Client: A histidine sits on an exposed strand of my target, a bacterial BrnT family toxin. The target sequence is: MSFEYDPQKAKTNQQKHGVSFAEAEMVFFDPLAIHDLDPDSTTEERFIAVGMGNMGSLLVVVYTLRGDIIRLISARRATKQERKTYETGI

My starting nanobody is: EVQLVESGGGVVQPGRSLRLSCAASGFTLSDADVHWVRQAPGKGLEWIGYINTKGTKAYNPSLKSLVTISRDDSTNTLYLQMNSLRAEDTAIYYCAKSFRKNSMAIMPTGLAYWGKGTLVTVSS

Predicted structure:
């Protein structure tokens, strides 16, 4: 499983949200992560993952796929409503 | 018991089309998110796409123009139509069902039930 990202976006995301893309990558190893289409995407299909990072936080990660490579776009902490969805989904 | 059985693989010439089938048993396809995934020799798993319980489809952007997923509820069968095949499309093709009943699971770690796969070889 391979990841890529724009280093400037990673830096900006860390400053804005306090979430590193290294932590965001761990969401993709959470078998209970929720993935869906990003409703805000218009021309390129983007996806949203809601899952656990390695620091004990539930994260929301926006990404796209380039073959078998996951390209990270943004990451933030989940809201209370998103956490409820993650915890009660099945 | 949940089972998924892929078929339709084989040797095909470049530029040709091929339709793969995935026969499901032990659950109703329209009640689950079901996915196509492939693995080329020496490569990682590559998500192709899925169809969800509402019939909404999503695809890996790098494959979107080449593939179509469909479902026949009367035969409980999932299909993958592949067009303009290239040598790089040589892979084992799997269908898989997610752990979660009501959400997409794009990553292999979120897919609980897998078929054994069907080999597609694109060769002159």
């Amino acid at each position: 499983m391979s990841f890529e990202y724009d280093p400037q976006k990673a830096k900006t995301n860390q400053q804005k949200h306090g979430v590193s893309f290294a932590e965001a990558e761990m969401v993709f190893f959470d078998p209970l992560a929720i993935h869906d289409l990003d409703p805000d995407s218009t021309t390129e299909e983007r996806f949203i993952a809601v899952g656990m990072g390695n620091m004990g936080s539930l994260l929301v990660v926006v990404y796209t796929l380039r073959g078998d490579i996951i390209r990270l776009i943004s990451a933030r902490r989940a809201t209370k409503q998103e956490r409820k969805t993650y915890e009660t989904g099945i | 018991e949940v089972q998924l059985v892929e078929s339709g693989g084989g040797v095909v010439q470049p530029g040709r089309s091929l339709r793969l089938s995935c026969a499901a048993s032990g659950f109703t396809l329209s009640d689950a998110d079901v996915h196509w995934v492939r693995q080329a020799p020496g490569k990682g798993l590559e998500w192709i796409g899925y169809i969800n319980t509402k019939g909404t489809k999503a695809y890996n952007p790098s494959l979107k123009s080449l593939v179509t997923i469909s479902r026949d509820d009367s035969t409980n069968t999932l299909y993958l139509q592949m067009n303009s095949l290239r040598a790089e499309d040589t892979a084992i093709y799997y269908c898989a069902k997610s752990f979660r009943k009501n959400s997409m699971a794009i990553m292999p770690t979120g897919l609980a039930y897998w078929g054994k796969g069907t080999l597609v070889t694109v060769s002159s």

How do they meet?

Consultant: The structures and the effect of every edit are inferred from computational predictions, not measured. Numbering runs sequentially along each chain, without an antibody scheme. Your histidine, target H35, pairs backbone to backbone with binder M104 in CDR3. That loop also covers target F28, P31 and Y63, while the framework rests against target F47 and L65. The best design so far serves as our template.

Client: Binder T56, in CDR2, has no steady target contact. Where does T56K land relative to the template?

Consultant: On par in the predictions, so the template stays. The lysine only grazes target L37, apparently adding little.

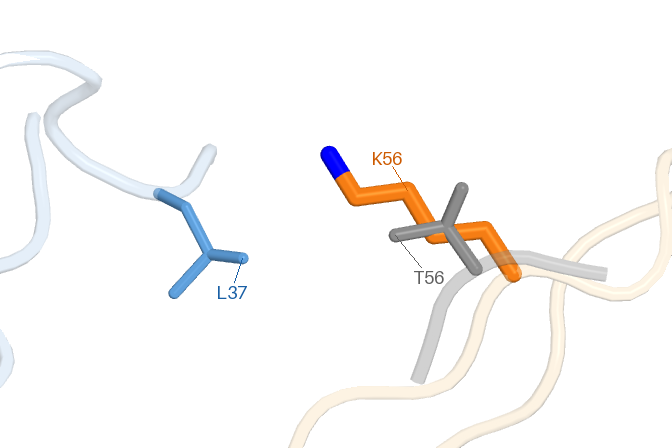
Binder T56K near target L37, with the old side chain gray, the new one orange and the target blue. The close-ups each come from a single predicted structure, whose polar contacts are dashed; the text goes by what most predictions agree on, which may be fewer bonds.

Client: Binder R100, in CDR3, hydrogen-bonds to the backbone of target L32, Y86 and G89 and lies against I34. I can only fund improvements. Does R100H qualify?

Consultant: It doesn't; predicted binding goes down. No reliable pose emerges. Histidine is probably too short to bridge those backbone groups.

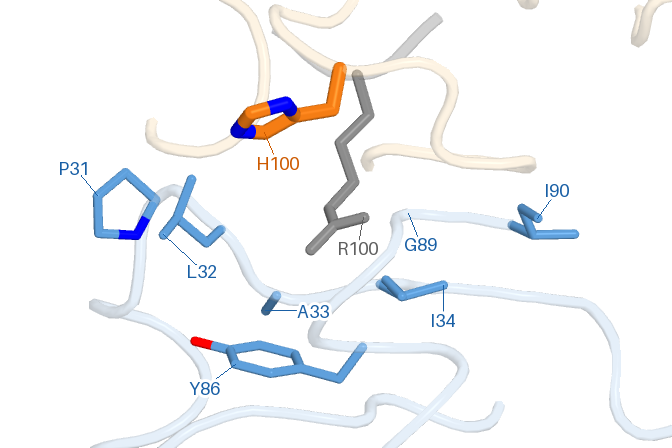
Binder R100H with target L32, I34, Y86 and G89.

Client: Briefly: R100K at that same position, plus A105V, where the alanine just brushes target H35?

Consultant: The pair impairs predicted binding and leaves the pose uncertain. Lysine keeps the charge but lacks arginine's broad hydrogen-bonding head, which may matter, though valine could share the blame.

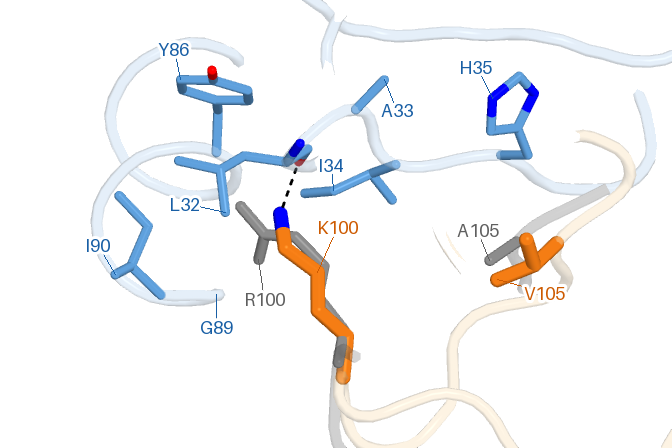
Binder R100K and A105V with target L32, H35 and Y86.

Client: Neither binder T56 nor L111, in CDR3, steadily touches the target. Is T56K with L111F an upgrade?

Consultant: Yes, a predicted upgrade, and it becomes the template. K56 now forms a salt bridge with target D36. F111 makes no steady contact, but CDR3 shifts its contacts, with binder S103 meeting target I34 and binder I106 reaching F28 and I70. Since T56K alone is flat, L111F seems to contribute, alone or with the lysine, perhaps by repositioning the loop.

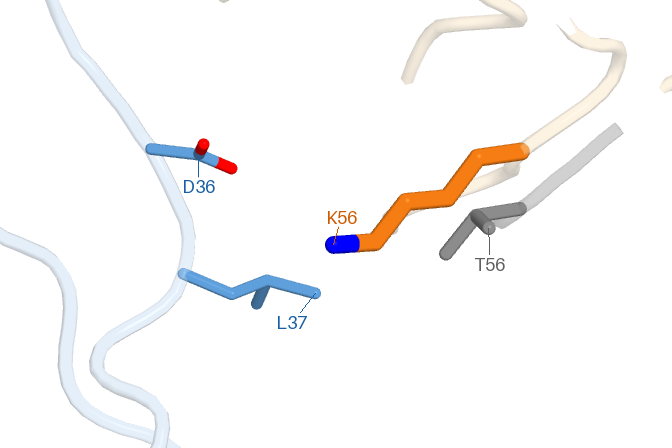
Binder T56K with target D36 and L37.

Client: Binder R100 now bonds to the backbone of target L32 and Y86. Would R100W bind any differently from the template?

Consultant: Yes, far more weakly, by prediction. The mutant has no dependable pose. A rigid, bulky indole probably cannot reproduce arginine's hydrogen bonds.

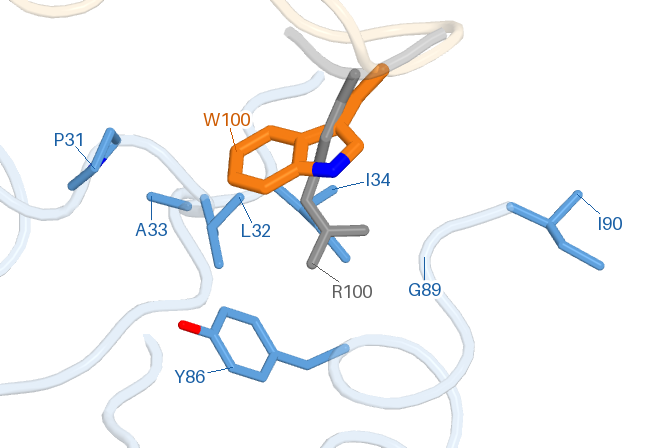
Binder R100W overlaid on the template's pose, near target L32, Y86 and G89.

Client: For my report, what is the expected effect of R100T, replacing that same backbone-binding arginine?

Consultant: It is expected to diminish binding greatly. The placement is again unresolved. Threonine can donate a hydrogen bond but likely lacks the reach.

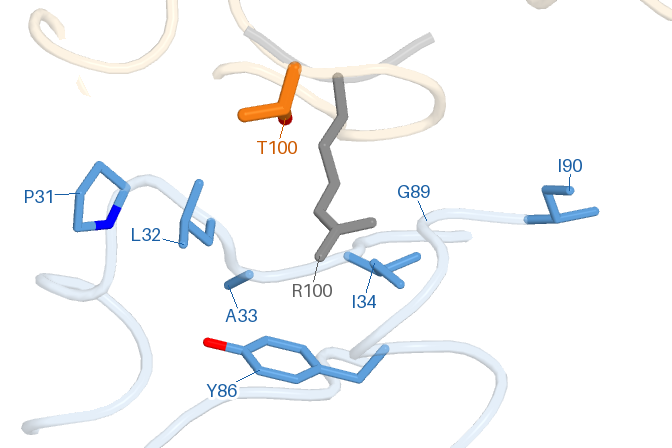
Binder R100T with target L32, I34 and Y86.

Client: In CDR3, F99 rests on target P31, and T109 now skims F28, F29 and P31. Where does F99V with T109P land?

Consultant: Above the template in the predictions, so both edits carry forward. P109 sits against target F29 and P31, V99 only brushes P31 and L32, and binder M107 regains its starting contact with target I70. Proline may suit this nonpolar patch and steady the loop, but neither edit is isolated.

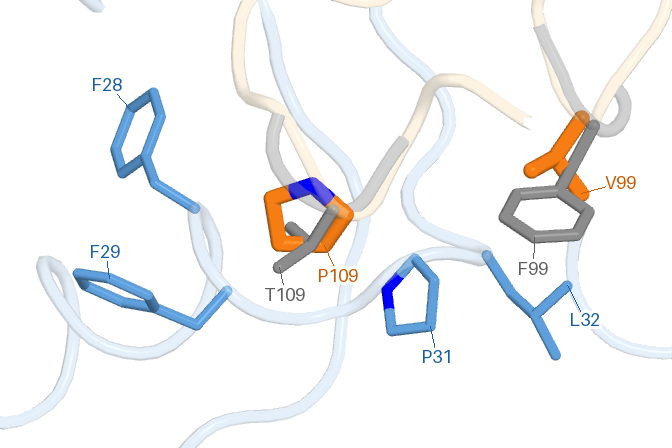
Binder T109P and F99V with target F28, F29, P31 and L32.

Client: Binder S103 touches target I34 and bonds to the H35 backbone, while R100 still holds target L32 and Y86. Does R100T with S103N merit my budget?

Consultant: It doesn't; predicted binding falls sharply, with no trustworthy pose. R100T alone is very damaging on the previous template, so it could explain this without any harm from asparagine.

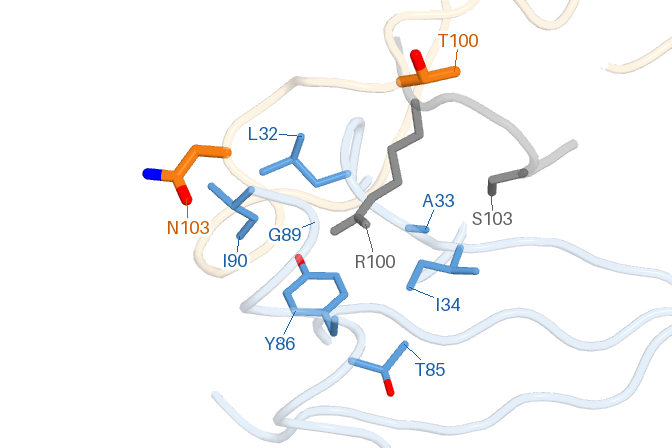
Binder R100T and S103N overlaid on the template's pose, near target L32, I34 and Y86.

Client: Binder M107, in CDR3, nestles among target M1, F28, F29 and I70, and P109 meets F29 and P31. Briefly: M107L with P109D?

Consultant: They impair modelled binding. L107 misses target I70, D109 hardly reaches F29 and P31, and binder K56 loses its salt bridge. Shorter reach and a charge beside a nonpolar patch are both plausible causes.

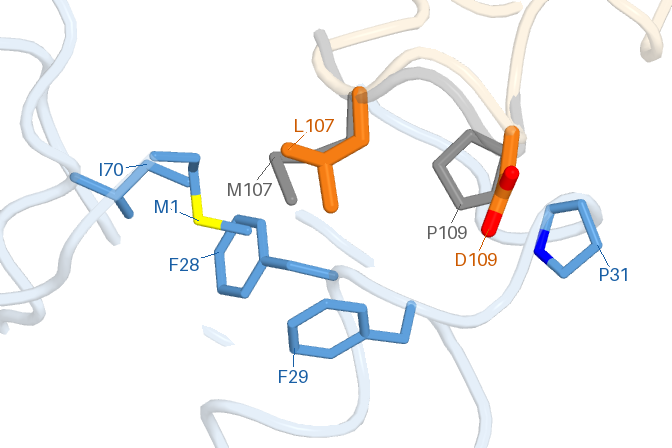
Binder M107L and P109D with target M1, F28, F29, P31 and I70.

Client: Binder M104 pairs with target H35 and contacts D36 and F47, while binder G110 grazes P31. Is M104K with G110Y an upgrade?

Consultant: No, a large predicted downgrade. Without a credible pose I can only suggest that lysine brings charge into a partly nonpolar spot, or that tyrosine crowds CDR3 where glycine fits.

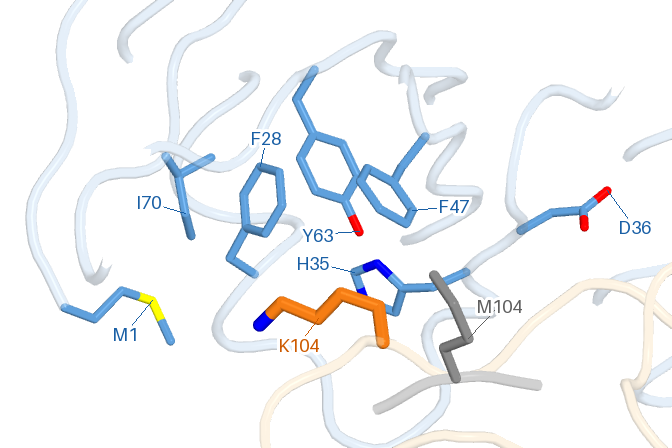
Binder M104K with target H35, D36, F47 and Y63.

Client: Binder V99 lightly touches target P31 and L32, and S103 engages I34 and H35. Would V99Y with S103K bind any differently?

Consultant: Yes, much more weakly in the predictions, and no clear pose forms. Lysine removes the small hydroxyl beside the target strand, and tyrosine may fit poorly. Bulk alone at 99 is a doubtful explanation, since phenylalanine fits there in earlier templates.

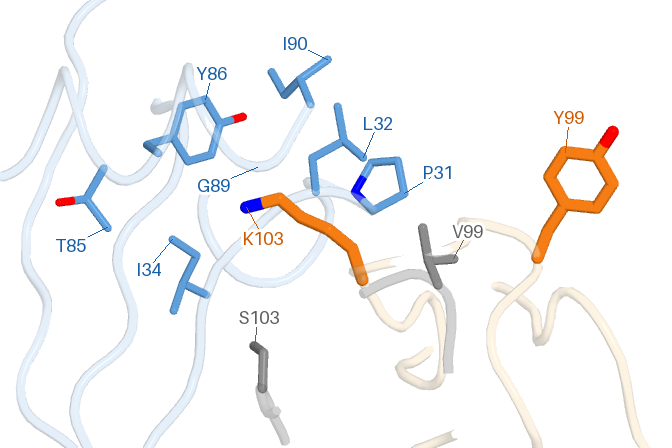
Binder S103K and V99Y overlaid on the template's pose, near target P31, L32 and I34.

Client: What effect should I report for S103R with M107F? The serine bonds to target H35, and the methionine contacts M1, F28, F29 and I70.

Consultant: They are expected to diminish binding. R103 keeps target I34 but loses the H35 hydrogen bond. F107 gives up target F29 and adds H35, Y63 and L65, and binder K56 loses its salt bridge. The wider packing apparently fails to offset the lost polar interactions.

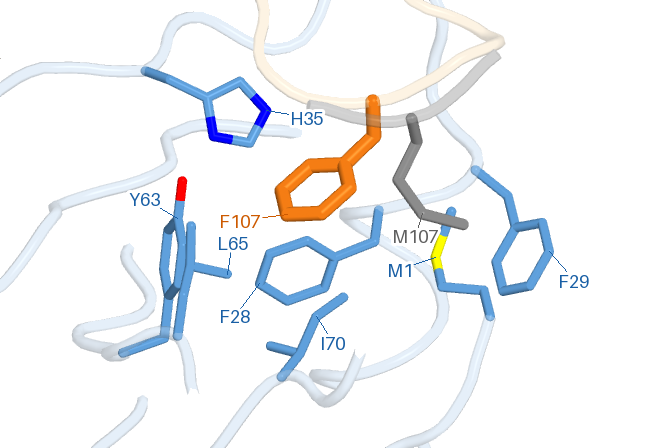
Binder M107F with target M1, F28, F29, H35, Y63, L65 and I70.

Client: Binder A58, in CDR2, leans on target L37, and M104 lies along H35, D36 and F47. Where does A58I with M104L land?

Consultant: Far below the template, by prediction, with no settled pose. Both edits stay hydrophobic, so shape is the likelier problem: isoleucine may crowd target L37, or branched leucine may not fit where flexible methionine does.

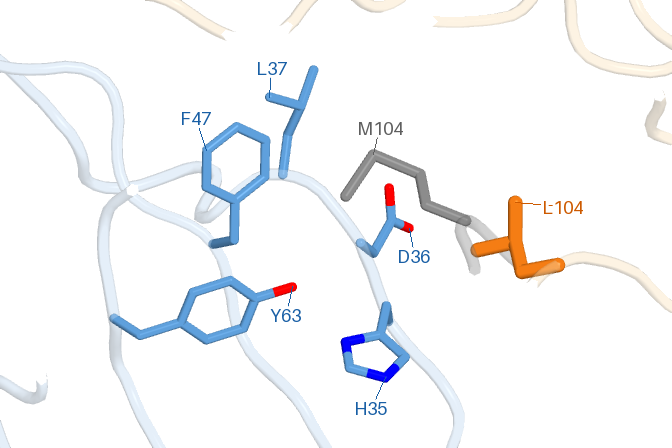
Binder M104L overlaid on the template's pose, near target H35, D36, L37 and F47.

Client: Binder D33, in CDR1, has no lasting target contact. Does D33A qualify for my budget?

Consultant: It qualifies; predicted binding rises greatly, and this mutant becomes the template. The alanine makes no steady contact either, though binder R100 regains its hydrogen bond to the target G89 backbone. The contacts hardly explain so large a gain. Removing the charge might help CDR3 settle.

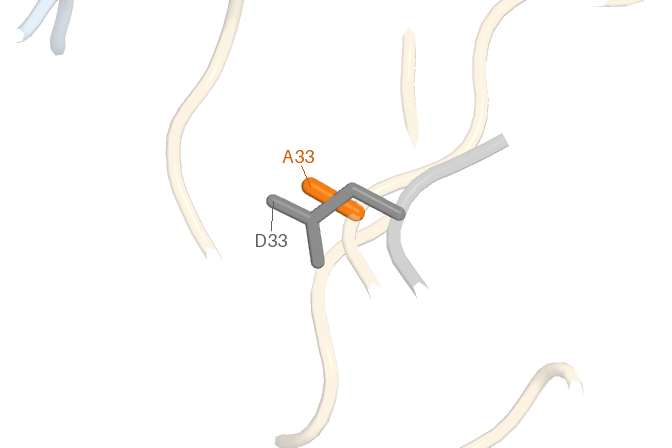
Binder D33A, with no target residue close enough to be drawn.

Client: Binder I106, in CDR3, touches target H35, Y63 and L65, and P109 covers F29 and P31. Briefly: I106F with P109T?

Consultant: They badly impair predicted binding. F106 keeps the same partners, while T109 trades proline's packing for a hydrogen bond to the target F29 backbone. New hydrogen bonds appear elsewhere, but binder S62 loses target G67 and binder M107 loses I70. The larger ring or the missing proline may shift how the nanobody sits.

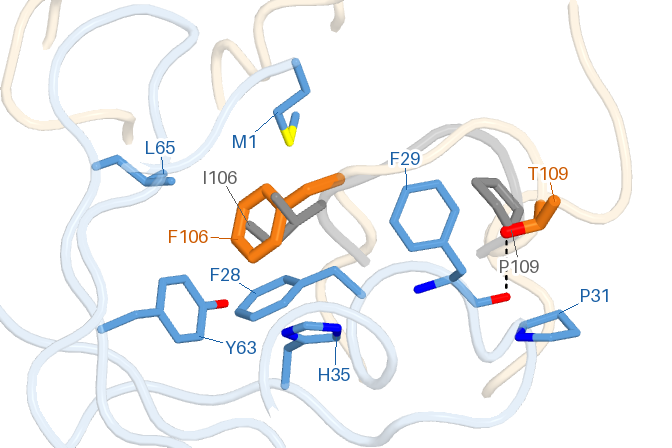
Binder I106F and P109T with target F29, P31, H35, Y63 and L65.

Client: Binder K56 pairs with target D36, and R100 bonds to L32, Y86 and G89. Is K56R with R100Y an upgrade?

Consultant: No, a steep predicted downgrade, with no reliable placement. K56R preserves the charge, so I suspect R100Y, in line with the other replacements there, though this pair cannot prove it.

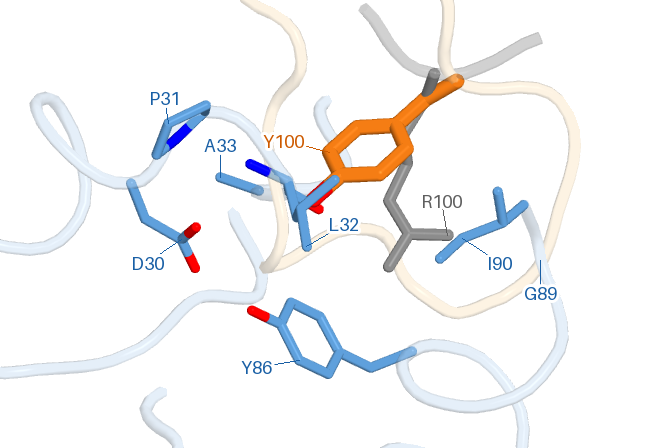
Binder R100Y overlaid on the template's pose, near target L32, Y86 and G89.

Client: Binder V99 skims target P31 and L32, and P109 rests on F29 and P31. Would V99F with P109A bind any differently?

Consultant: Yes, more strongly by prediction, and both edits are kept. F99 lies against target P31, and A109 against F29. Binder K101 and N102 also gain backbone hydrogen bonds with target I90. Perhaps alanine frees the loop while phenylalanine covers P31. Since the earlier gain comes with removing F99, these positions are best judged together.

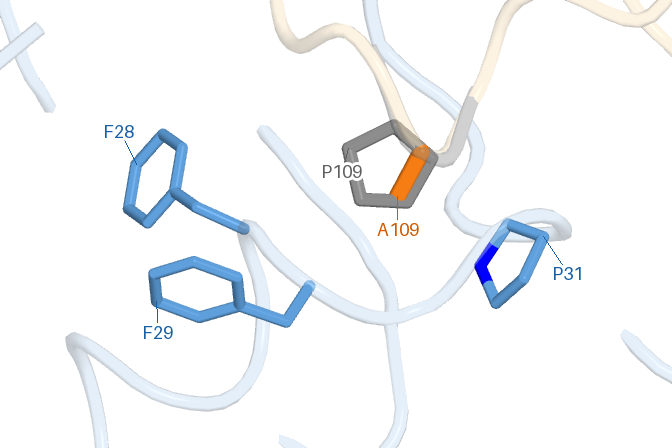
Binder P109A with target F28, F29 and P31.

Client: Which design comes out best overall?

Consultant: That last mutant, which is predicted to bind far better than the start. It carries D33A, T56K, T109A and L111F: EVQLVESGGGVVQPGRSLRLSCAASGFTLSDAAVHWVRQAPGKGLEWIGYINTKGKKAYNPSLKSLVTISRDDSTNTLYLQMNSLRAEDTAIYYCAKSFRKNSMAIMPAGFAYWGKGTLVTVSS

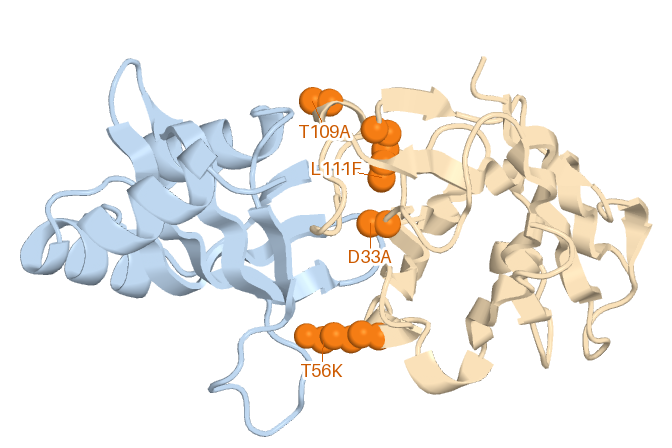
The final complex, with the target pale blue, the binder pale orange and side chains that differ from the start as orange spheres.

Client: What does this target want from a binder?

Consultant: Most clearly, the predictions favor arginine at binder position 100, reaching the backbone of target L32, Y86 and G89. Every mutant replacing it fares worse. Along the target's H35 strand, they favor small, polar S103 and flexible M104. Binder I106 and M107 suit the largely nonpolar surface around target F28, Y63, L65 and I70, while F99 with a small, nonpolar residue at 109 covers P31 and F29. Apart from R100, these preferences rest on paired edits.

Outside CDR3, they favor K56 opposite target D36, in company with F111, and alanine over aspartate at binder position 33. Binder A58 meets target L37, and framework residues E46, W47, N60, P61 and S62 hold the region around target F47, L65 and G67, though no mutant tests that framework patch.

The predictions argue against replacing R100 and, more tentatively, against charge at 103, 104 or 109 and extra bulk at 58, 106, 107 or 110. They favor side chains that fit the nonpolar patches while preserving the hydrogen bonds to the target's backbone.